# Substitutions in an antibody Fv against a Bacillota spore coat protein

A glutamate on a helix of the target, a spore coat protein from Bacillota, is the site's most distinctive residue: the starting antibody's first light-chain loop surrounds it with hydrogen bonds. However plausible, all structures and binding effects described here are computed, not measured.

Target sequence: MLTDQERMNNALKEMLFNEDLMAKKYAAMAQQITDPKIKTMIQNMEQTTRNHYGALSQKMGALGIV

Starting Fv: VH: QVQLLQSGAELVRPGASVTLSCKASGYTFTDYAIHWVKQTPVRGLDWIGAFHPDSPNPASNQKVKGRAILTADKSSSTAYMELRSLTSEDSAVYYCTRRNIIRFSDVWGTGTTVTVSS VL: DVLMTQTPLSLPVSLGGQASISCRSSQSLVGSQGHSFLEWYLQKPGQSPKLLIYKASDRASGVPDRFSGSGSGTDFTLKISRVETEDLGVYYCFQTFMRHRTFGGGTKLEIK

A model of the two together, with the target as the first chain:
Amino acid sequence: MLTDQERMNNALKEMLFNEDLMAKKYAAMAQQITDPKIKTMIQNMEQTTRNHYGALSQKMGALGIV
Amino acid sequence: QVQLLQSGAELVRPGASVTLSCKASGYTFTDYAIHWVKQTPVRGLDWIGAFHPDSPNPASNQKVKGRAILTADKSSSTAYMELRSLTSEDSAVYYCTRRNIIRFSDVWGTGTTVTVSS
Amino acid sequence: DVLMTQTPLSLPVSLGGQASISCRSSQSLVGSQGHSFLEWYLQKPGQSPKLLIYKASDRASGVPDRFSGSGSGTDFTLKISRVETEDLGVYYCFQTFMRHRTFGGGTKLEIK
């Protein structure tokens, strides 16, 4: 059985899984878009999502969550 | 480009200690945990533990199997594993590997062979 | 500790054939948000292990689509289609659900 800390750590890892999934979806969507204004908007959304992933991952590392 | 360079083979006596090193290059050392894995022909791969170089209290946040002590030196980008009170059961190849929490790629060292002879 | 049981221990295959490797865990590896904390590794002869699959079914970077992972909970499968000589080695499943991570015992893929 997981401790409370292990449950919290796994929940945070699943948030990173979700951020990774969203970034992949934005990237795939951008490849399908031909309108340059919409394509750029989606690429910016992908980058924002990847920045959130990086920030959360760095904080988790500093807390010793591996 | 990203590399984990492991220290050379060790021949040690039962009861002694050994410290294995894993020098990282090609990435920001403090961004990733270093994991250690033991390999023997009989039992295959056995996860030992992990240590994040940026963790303020890493020993209290990790379970380390057996008598292994994990540390890191940020200034040299080197992770260490000390194995204490060695027995013949500790004879194995030991790998270090860099993992992010969840990543679609990994980097492994080439392994360090430890031989404990009585 | 989570016990990871792989079958078979040795798997002879023909080149171009298909291989199927089973991994069973002694407890569920599913997190509260539905993700499976299960990975597959390949260790080729004379090399270090390398990640193939994470989250039970997602291929690592550079892994061909001949490799597919499936399953959830306690039963997981790695399938390899059109087996090539580059696929030979020992395959390990690995759980990251518990803090103390554990590998399966390994499955050696070899040519008939």

Antibody residues carry H: or L: for the heavy or light chain and are numbered sequentially along each; target residues have no prefix. Each round modifies the template, the best design so far.

## L:S32Q + L:F37Q

In CDR-L1, the L:Ser32 backbone hydrogen-bonds to Glu14, while L:Phe37 lies against Asn10, Lys13, Glu14 and Phe17. With both substitutions in place, the antibody is predicted to bind more loosely, so the template stays.

L:Gln32 keeps the backbone bond. L:Gln37 hydrogen-bonds to Asn10 and Lys13 but no longer covers Glu14, and L:His35 loses a bond to that glutamate. The new polar contacts probably cannot replace the ring's broad packing.

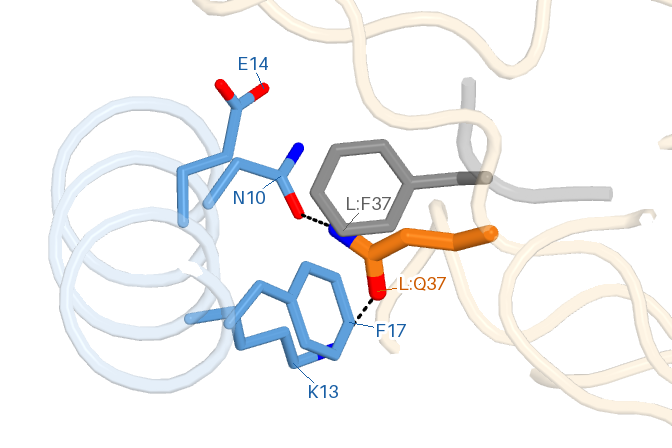
L:F37Q, with the old side chain gray, the new one orange, and target residues Asn10, Lys13, Glu14 and Phe17 blue. The close-ups each come from a single predicted structure, whose polar contacts are dashed; the text goes by what most predictions agree on, which may be fewer bonds.

## L:G31D + L:F37L

L:Gly31 only grazes Glu14, beside the helical patch under L:Phe37. Compared with the template, this pair is predicted to reduce affinity greatly and is discarded.

No reliable pose emerges, so contacts cannot explain the loss. Aspartate may repel Glu14, and leucine may cover the helix less well than a flat ring.

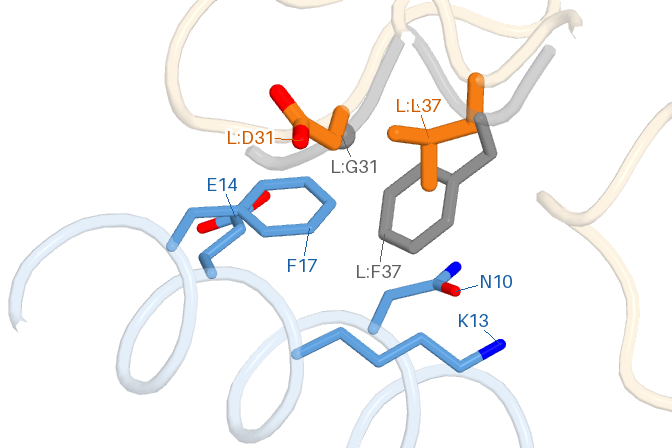
L:F37L and L:G31D beside Asn10, Lys13, Glu14 and Phe17.

## L:Q33K + L:R101V

L:Gln33 hydrogen-bonds to Glu14, Asn18 and the Ala11 backbone. In CDR-L3, L:Arg101 touches Val66 and bonds to its backbone, but lies near the like-charged Lys13. The pair is likely a setback for predicted binding and is not kept.

L:Lys33 holds only Glu14, and L:Val101 scarcely reaches Val66. The lost hydrogen bonds presumably outweigh any relief from charge repulsion.

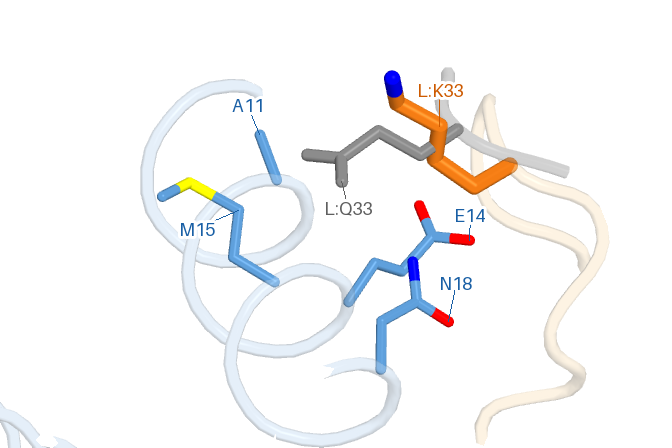
L:Q33K with Ala11, Glu14, Met15 and Asn18.

## H:S55A + L:H35N

H:Ser55 in CDR-H2 skims the stretch from Gly61 to Gly64. L:His35 bonds to Glu14 and Asn18 and leans on Phe17. These substitutions appear to have little effect on modelled binding, and the template is unchanged.

H:Ala55 remains peripheral, while L:Asn35 retains Glu14 and Phe17 but gives up Asn18. In CDR-H3, H:Ile101 trades Lys13, Leu16 and Met60 for Tyr53. An amide seems able to do much of the histidine's work.

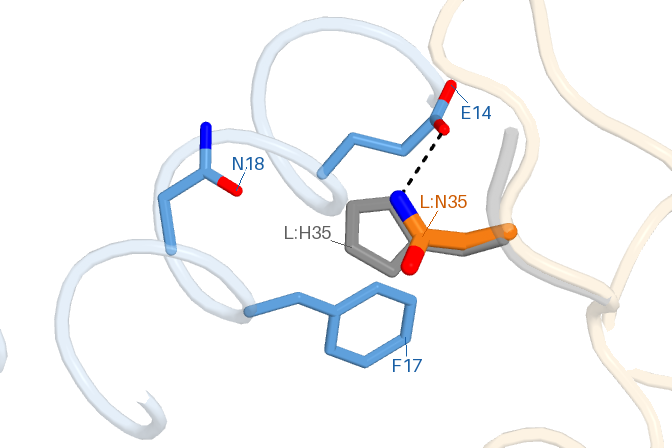
L:H35N with Glu14, Phe17 and Asn18.

## H:N100S + L:D58G

H:Asn100 in CDR-H3 brushes Tyr53, and L:Asp58 in CDR-L2 has no lasting target contact. Following these substitutions, the target is expected to be bound about as well as by the template, which is retained.

Neither new residue steadily engages the target, which probably explains the indifference.

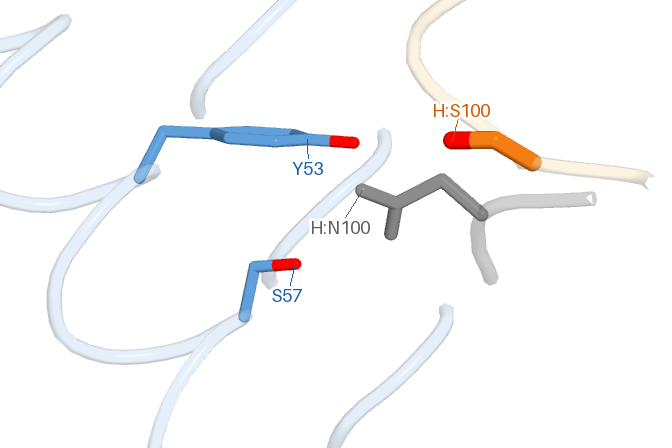
H:N100S with Tyr53 and Ser57.

## L:F97I + L:R101Q

In CDR-L3, L:Phe97 rests on Leu2 and bonds through its backbone to Asn10, while L:Arg101 holds Val66 close to Lys13. Once both are replaced, the antibody is predicted to bind more tightly, and this variant becomes the template.

L:Ile97 preserves both contacts. L:Gln101 only lightly touches Lys13 and Val66; H:His35 now meets Val66, although H:Ile101 loses its packing on Lys13, Leu16 and Met60. Removing a positive charge beside Lys13 while keeping a polar side chain is a plausible benefit, but neither substitution is tested alone.

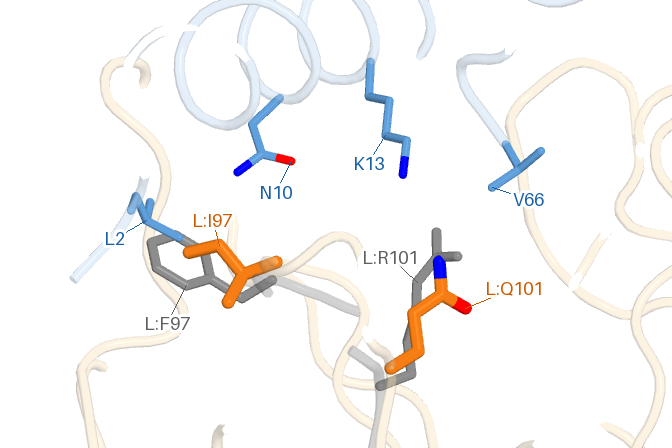
L:F97I and L:R101Q with Leu2, Asn10, Lys13 and Val66.

## L:G31A + L:G34A

Both glycines border Glu14, L:Gly31 at a glancing distance and L:Gly34 through a backbone hydrogen bond. Relative to the template, the two alanines are predicted to roughly preserve affinity and are not carried forward.

L:Ala31 packs against Glu14 and L:Ser32 gains a bond to it, whereas L:Ala34 loses its bond and L:His35 releases Asn18. Gains and losses may cancel.

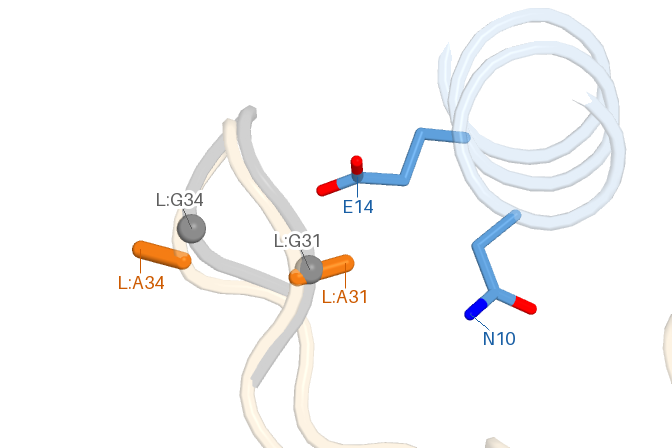
L:G31A and L:G34A beside Asn10 and Glu14.

## H:A33G + L:I97P

H:Ala33 in CDR-H1 touches Val66, and L:Ile97 contacts Leu2 and Asn10. By the prediction, this pair is likely a step backward, and the template stands.

H:Gly33 hardly reaches Val66. L:Pro97 keeps the backbone bond to Asn10 but leaves Leu2. Thinner hydrophobic packing at both ends of the target sequence probably costs more than new contacts from H:His52 and H:Ile101 return.

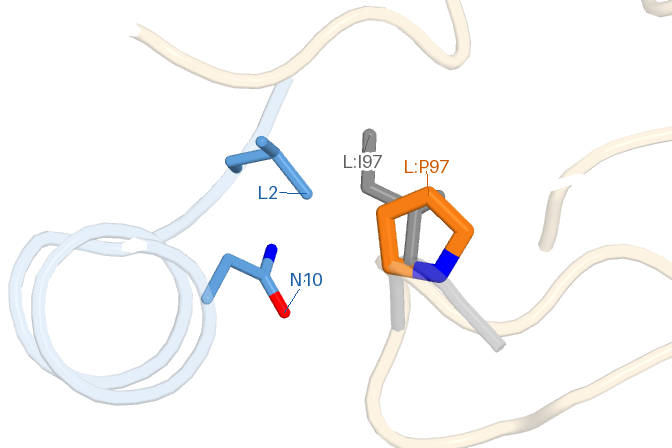
L:I97P with Leu2 and Asn10.

## H:H52F + L:F37Y

H:His52 in CDR-H2 sits against Gly61, and L:Phe37 spans the helix from Asn10 to Phe17. The substitutions appear to impair modelled binding severely and are dropped.

Yet H:Phe52 extends to Met60, Gly64 and Val66, and L:Tyr37 hydrogen-bonds to Glu14. The tyrosine does leave Asn10, and the bonds from L:Gly34 to Glu14 and L:Gln27 to Met1 disappear. Its hydroxyl may disturb the loop around Glu14, though the contacts do not explain so large a loss.

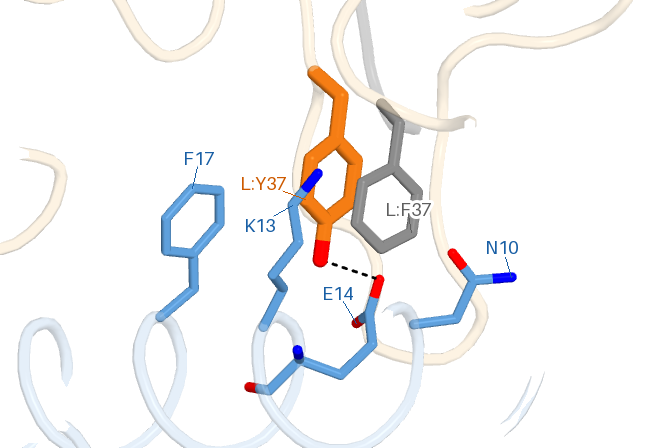
L:F37Y with Asn10, Lys13, Glu14 and Phe17.

## H:S55G + L:G31K

H:Ser55 lies at the fringe of Gly61 to Gly64, and L:Gly31 at the fringe of Glu14. Following this pair, the target is expected to be bound far worse than by the template, which remains.

H:Gly55 makes a backbone-to-backbone bond with Gly61, and L:Lys31 presses on Asn10 and Glu14. The pose shifts, separating H:His35 from Val66, H:Ile102 from Asp20 and L:Gln27 from Met1. Lysine may be too bulky where alanine fits, despite its complementary charge, or glycine may loosen CDR-H2.

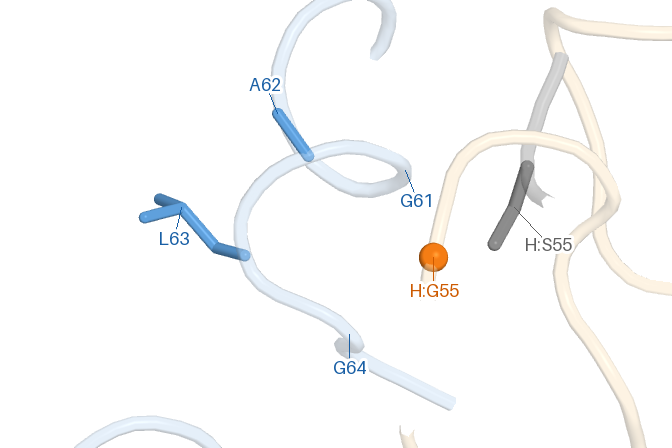
H:S55G beside Gly61, Ala62, Leu63 and Gly64.

## H:A50V + L:F37Y

H:Ala50 in CDR-H2 abuts Val66, while L:Phe37 covers the helix around Glu14. This combination is likely a major setback for computed affinity and is set aside.

The complex cannot be placed with confidence. Valine could crowd Val66, but the recurrence of L:Tyr37 in a large loss also casts suspicion on its hydroxyl.

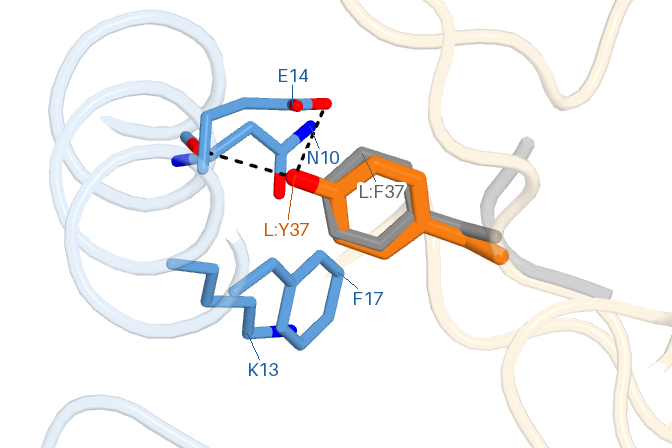
L:F37Y and target residues Asn10, Lys13, Glu14 and Phe17.

## H:I102F + L:G31N

In the template, H:Ile102 of CDR-H3 nestles against Leu16, Asp20 and Tyr53, and L:Gly31 just reaches Glu14. With both substituted, the antibody is predicted to bind far more loosely, so neither is kept.

H:Phe102 exchanges Tyr53 for Phe17. L:Asn31 bonds to Glu14, but the L:Ser32 and L:Gln33 backbones let go of it, and L:Gln33 also loses Asn18. A new bond seems to displace an established network, although the larger CDR-H3 side chain may contribute.

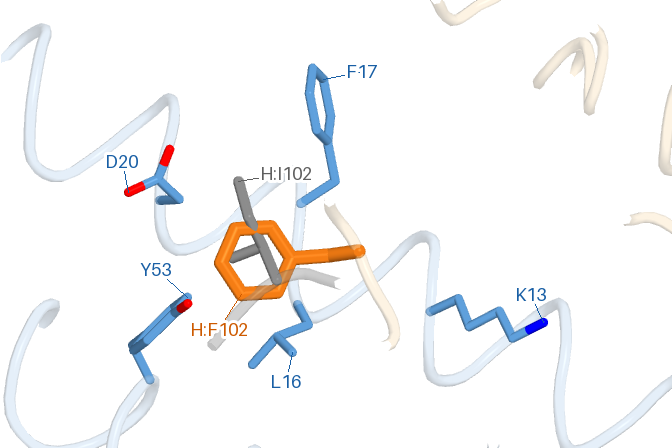
H:I102F among Lys13, Leu16, Phe17, Asp20 and Tyr53.

## L:K55V + L:I97L

L:Lys55 in CDR-L2 lies against Phe17, and L:Ile97 engages Leu2 and Asn10. Compared with the template, the pair is predicted to reduce affinity and is rejected.

Both replacements keep those contacts, while H:His35 loses Val66 and L:Gln27 loses Met1. Altered side-chain length or branching may subtly change the fit, but the local contacts offer no clear cause.

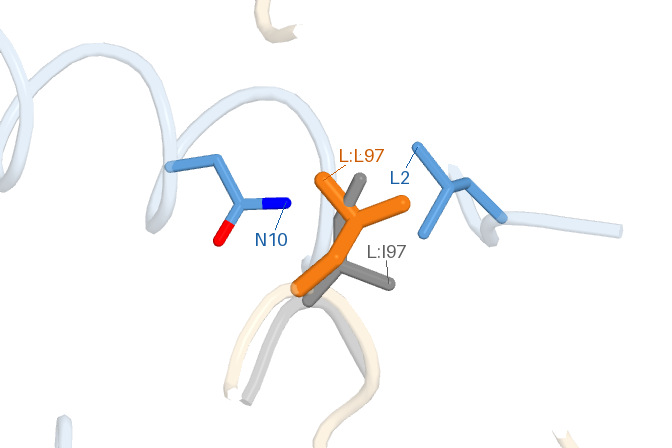
L:I97L with Leu2 and Asn10.

## H:D54V + L:F37Y

H:Asp54 in CDR-H2 makes faint contact with Gly61 and Ala62; L:Phe37 rests on Asn10, Lys13, Glu14 and Phe17. The pair appears to impair computed binding sharply, leaving the template in place.

There is no dependable pose to inspect. L:Tyr37 has now accompanied large losses with three different partners, making it the likeliest cause, though it is never isolated.

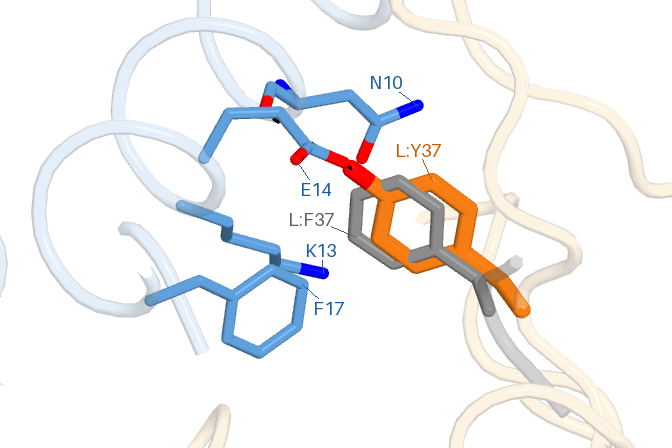
L:F37Y alongside Asn10, Lys13, Glu14 and Phe17.

## H:D54L + L:M98T

H:Asp54 borders Gly61 and Ala62, and L:Met98 in CDR-L3 lies against Glu6. Following these substitutions, the target is expected to be bound better than by the template, and both are carried forward.

H:Leu54 settles on Ala62, L:Thr98 keeps Glu6, and H:Ile101 regains Lys13, Leu16 and Met60. Leucine plausibly suits this uncharged patch better than a carboxylate, which is costly to strip of water, but threonine may share the credit.

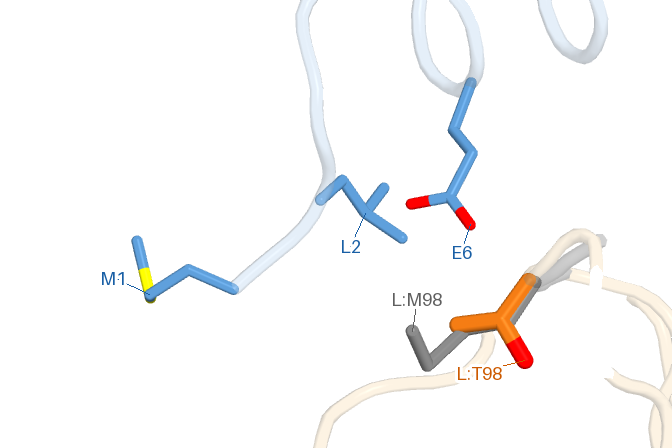
L:M98T with Met1, Leu2 and Glu6.

## H:D54L + L:F97I + L:M98T + L:R101Q

The best design overall carries these four substitutions. Its interface is confidently modelled, and it is predicted to bind far better than the starting Fv.

Final Fv: VH: QVQLLQSGAELVRPGASVTLSCKASGYTFTDYAIHWVKQTPVRGLDWIGAFHPLSPNPASNQKVKGRAILTADKSSSTAYMELRSLTSEDSAVYYCTRRNIIRFSDVWGTGTTVTVSS VL: DVLMTQTPLSLPVSLGGQASISCRSSQSLVGSQGHSFLEWYLQKPGQSPKLLIYKASDRASGVPDRFSGSGSGTDFTLKISRVETEDLGVYYCFQTITRHQTFGGGTKLEIK

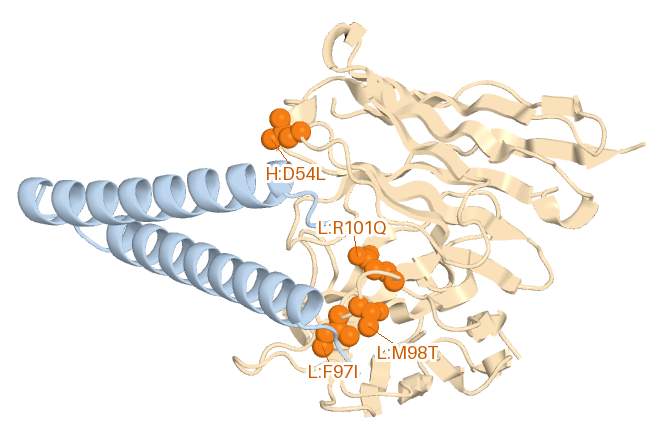
The whole final complex, with the target pale blue, the antibody pale orange and the side chains that differ from the start as orange spheres.

The predictions favor a binder that encloses Glu14 with backbone hydrogen bonds from L:Ser32 through L:His35, with polar side chains at L:Gln33 and L:His35 reaching Asn18. Alongside, they favor the plain aromatic ring of L:Phe37 across the helix, L:Lys55 against Phe17, and aliphatic H:Ile101 and H:Ile102 over Leu16, Phe17, Tyr53 and Met60.

Toward the target's N-terminus, the preferred combination places branched L:Ile97 on Leu2, with L:Thr98 and L:Arg99 on Glu6. At the C-terminus, it sets small H:Ala33 and H:Ala50 against Val66, H:His52 against Gly61 and hydrophobic H:Leu54 against Ala62. Neutral L:Gln101 bonds to the Val66 backbone in the final model without bringing a positive charge near Lys13.

Because the substitutions come in pairs, these preferences remain inferences. The predictions argue most consistently against replacing L:Phe37, even with tyrosine, and against anything larger than alanine in place of L:Gly31. They also disfavor giving up the packing on Leu2 and Val66, or gaining new contacts at the expense of the network around Glu14.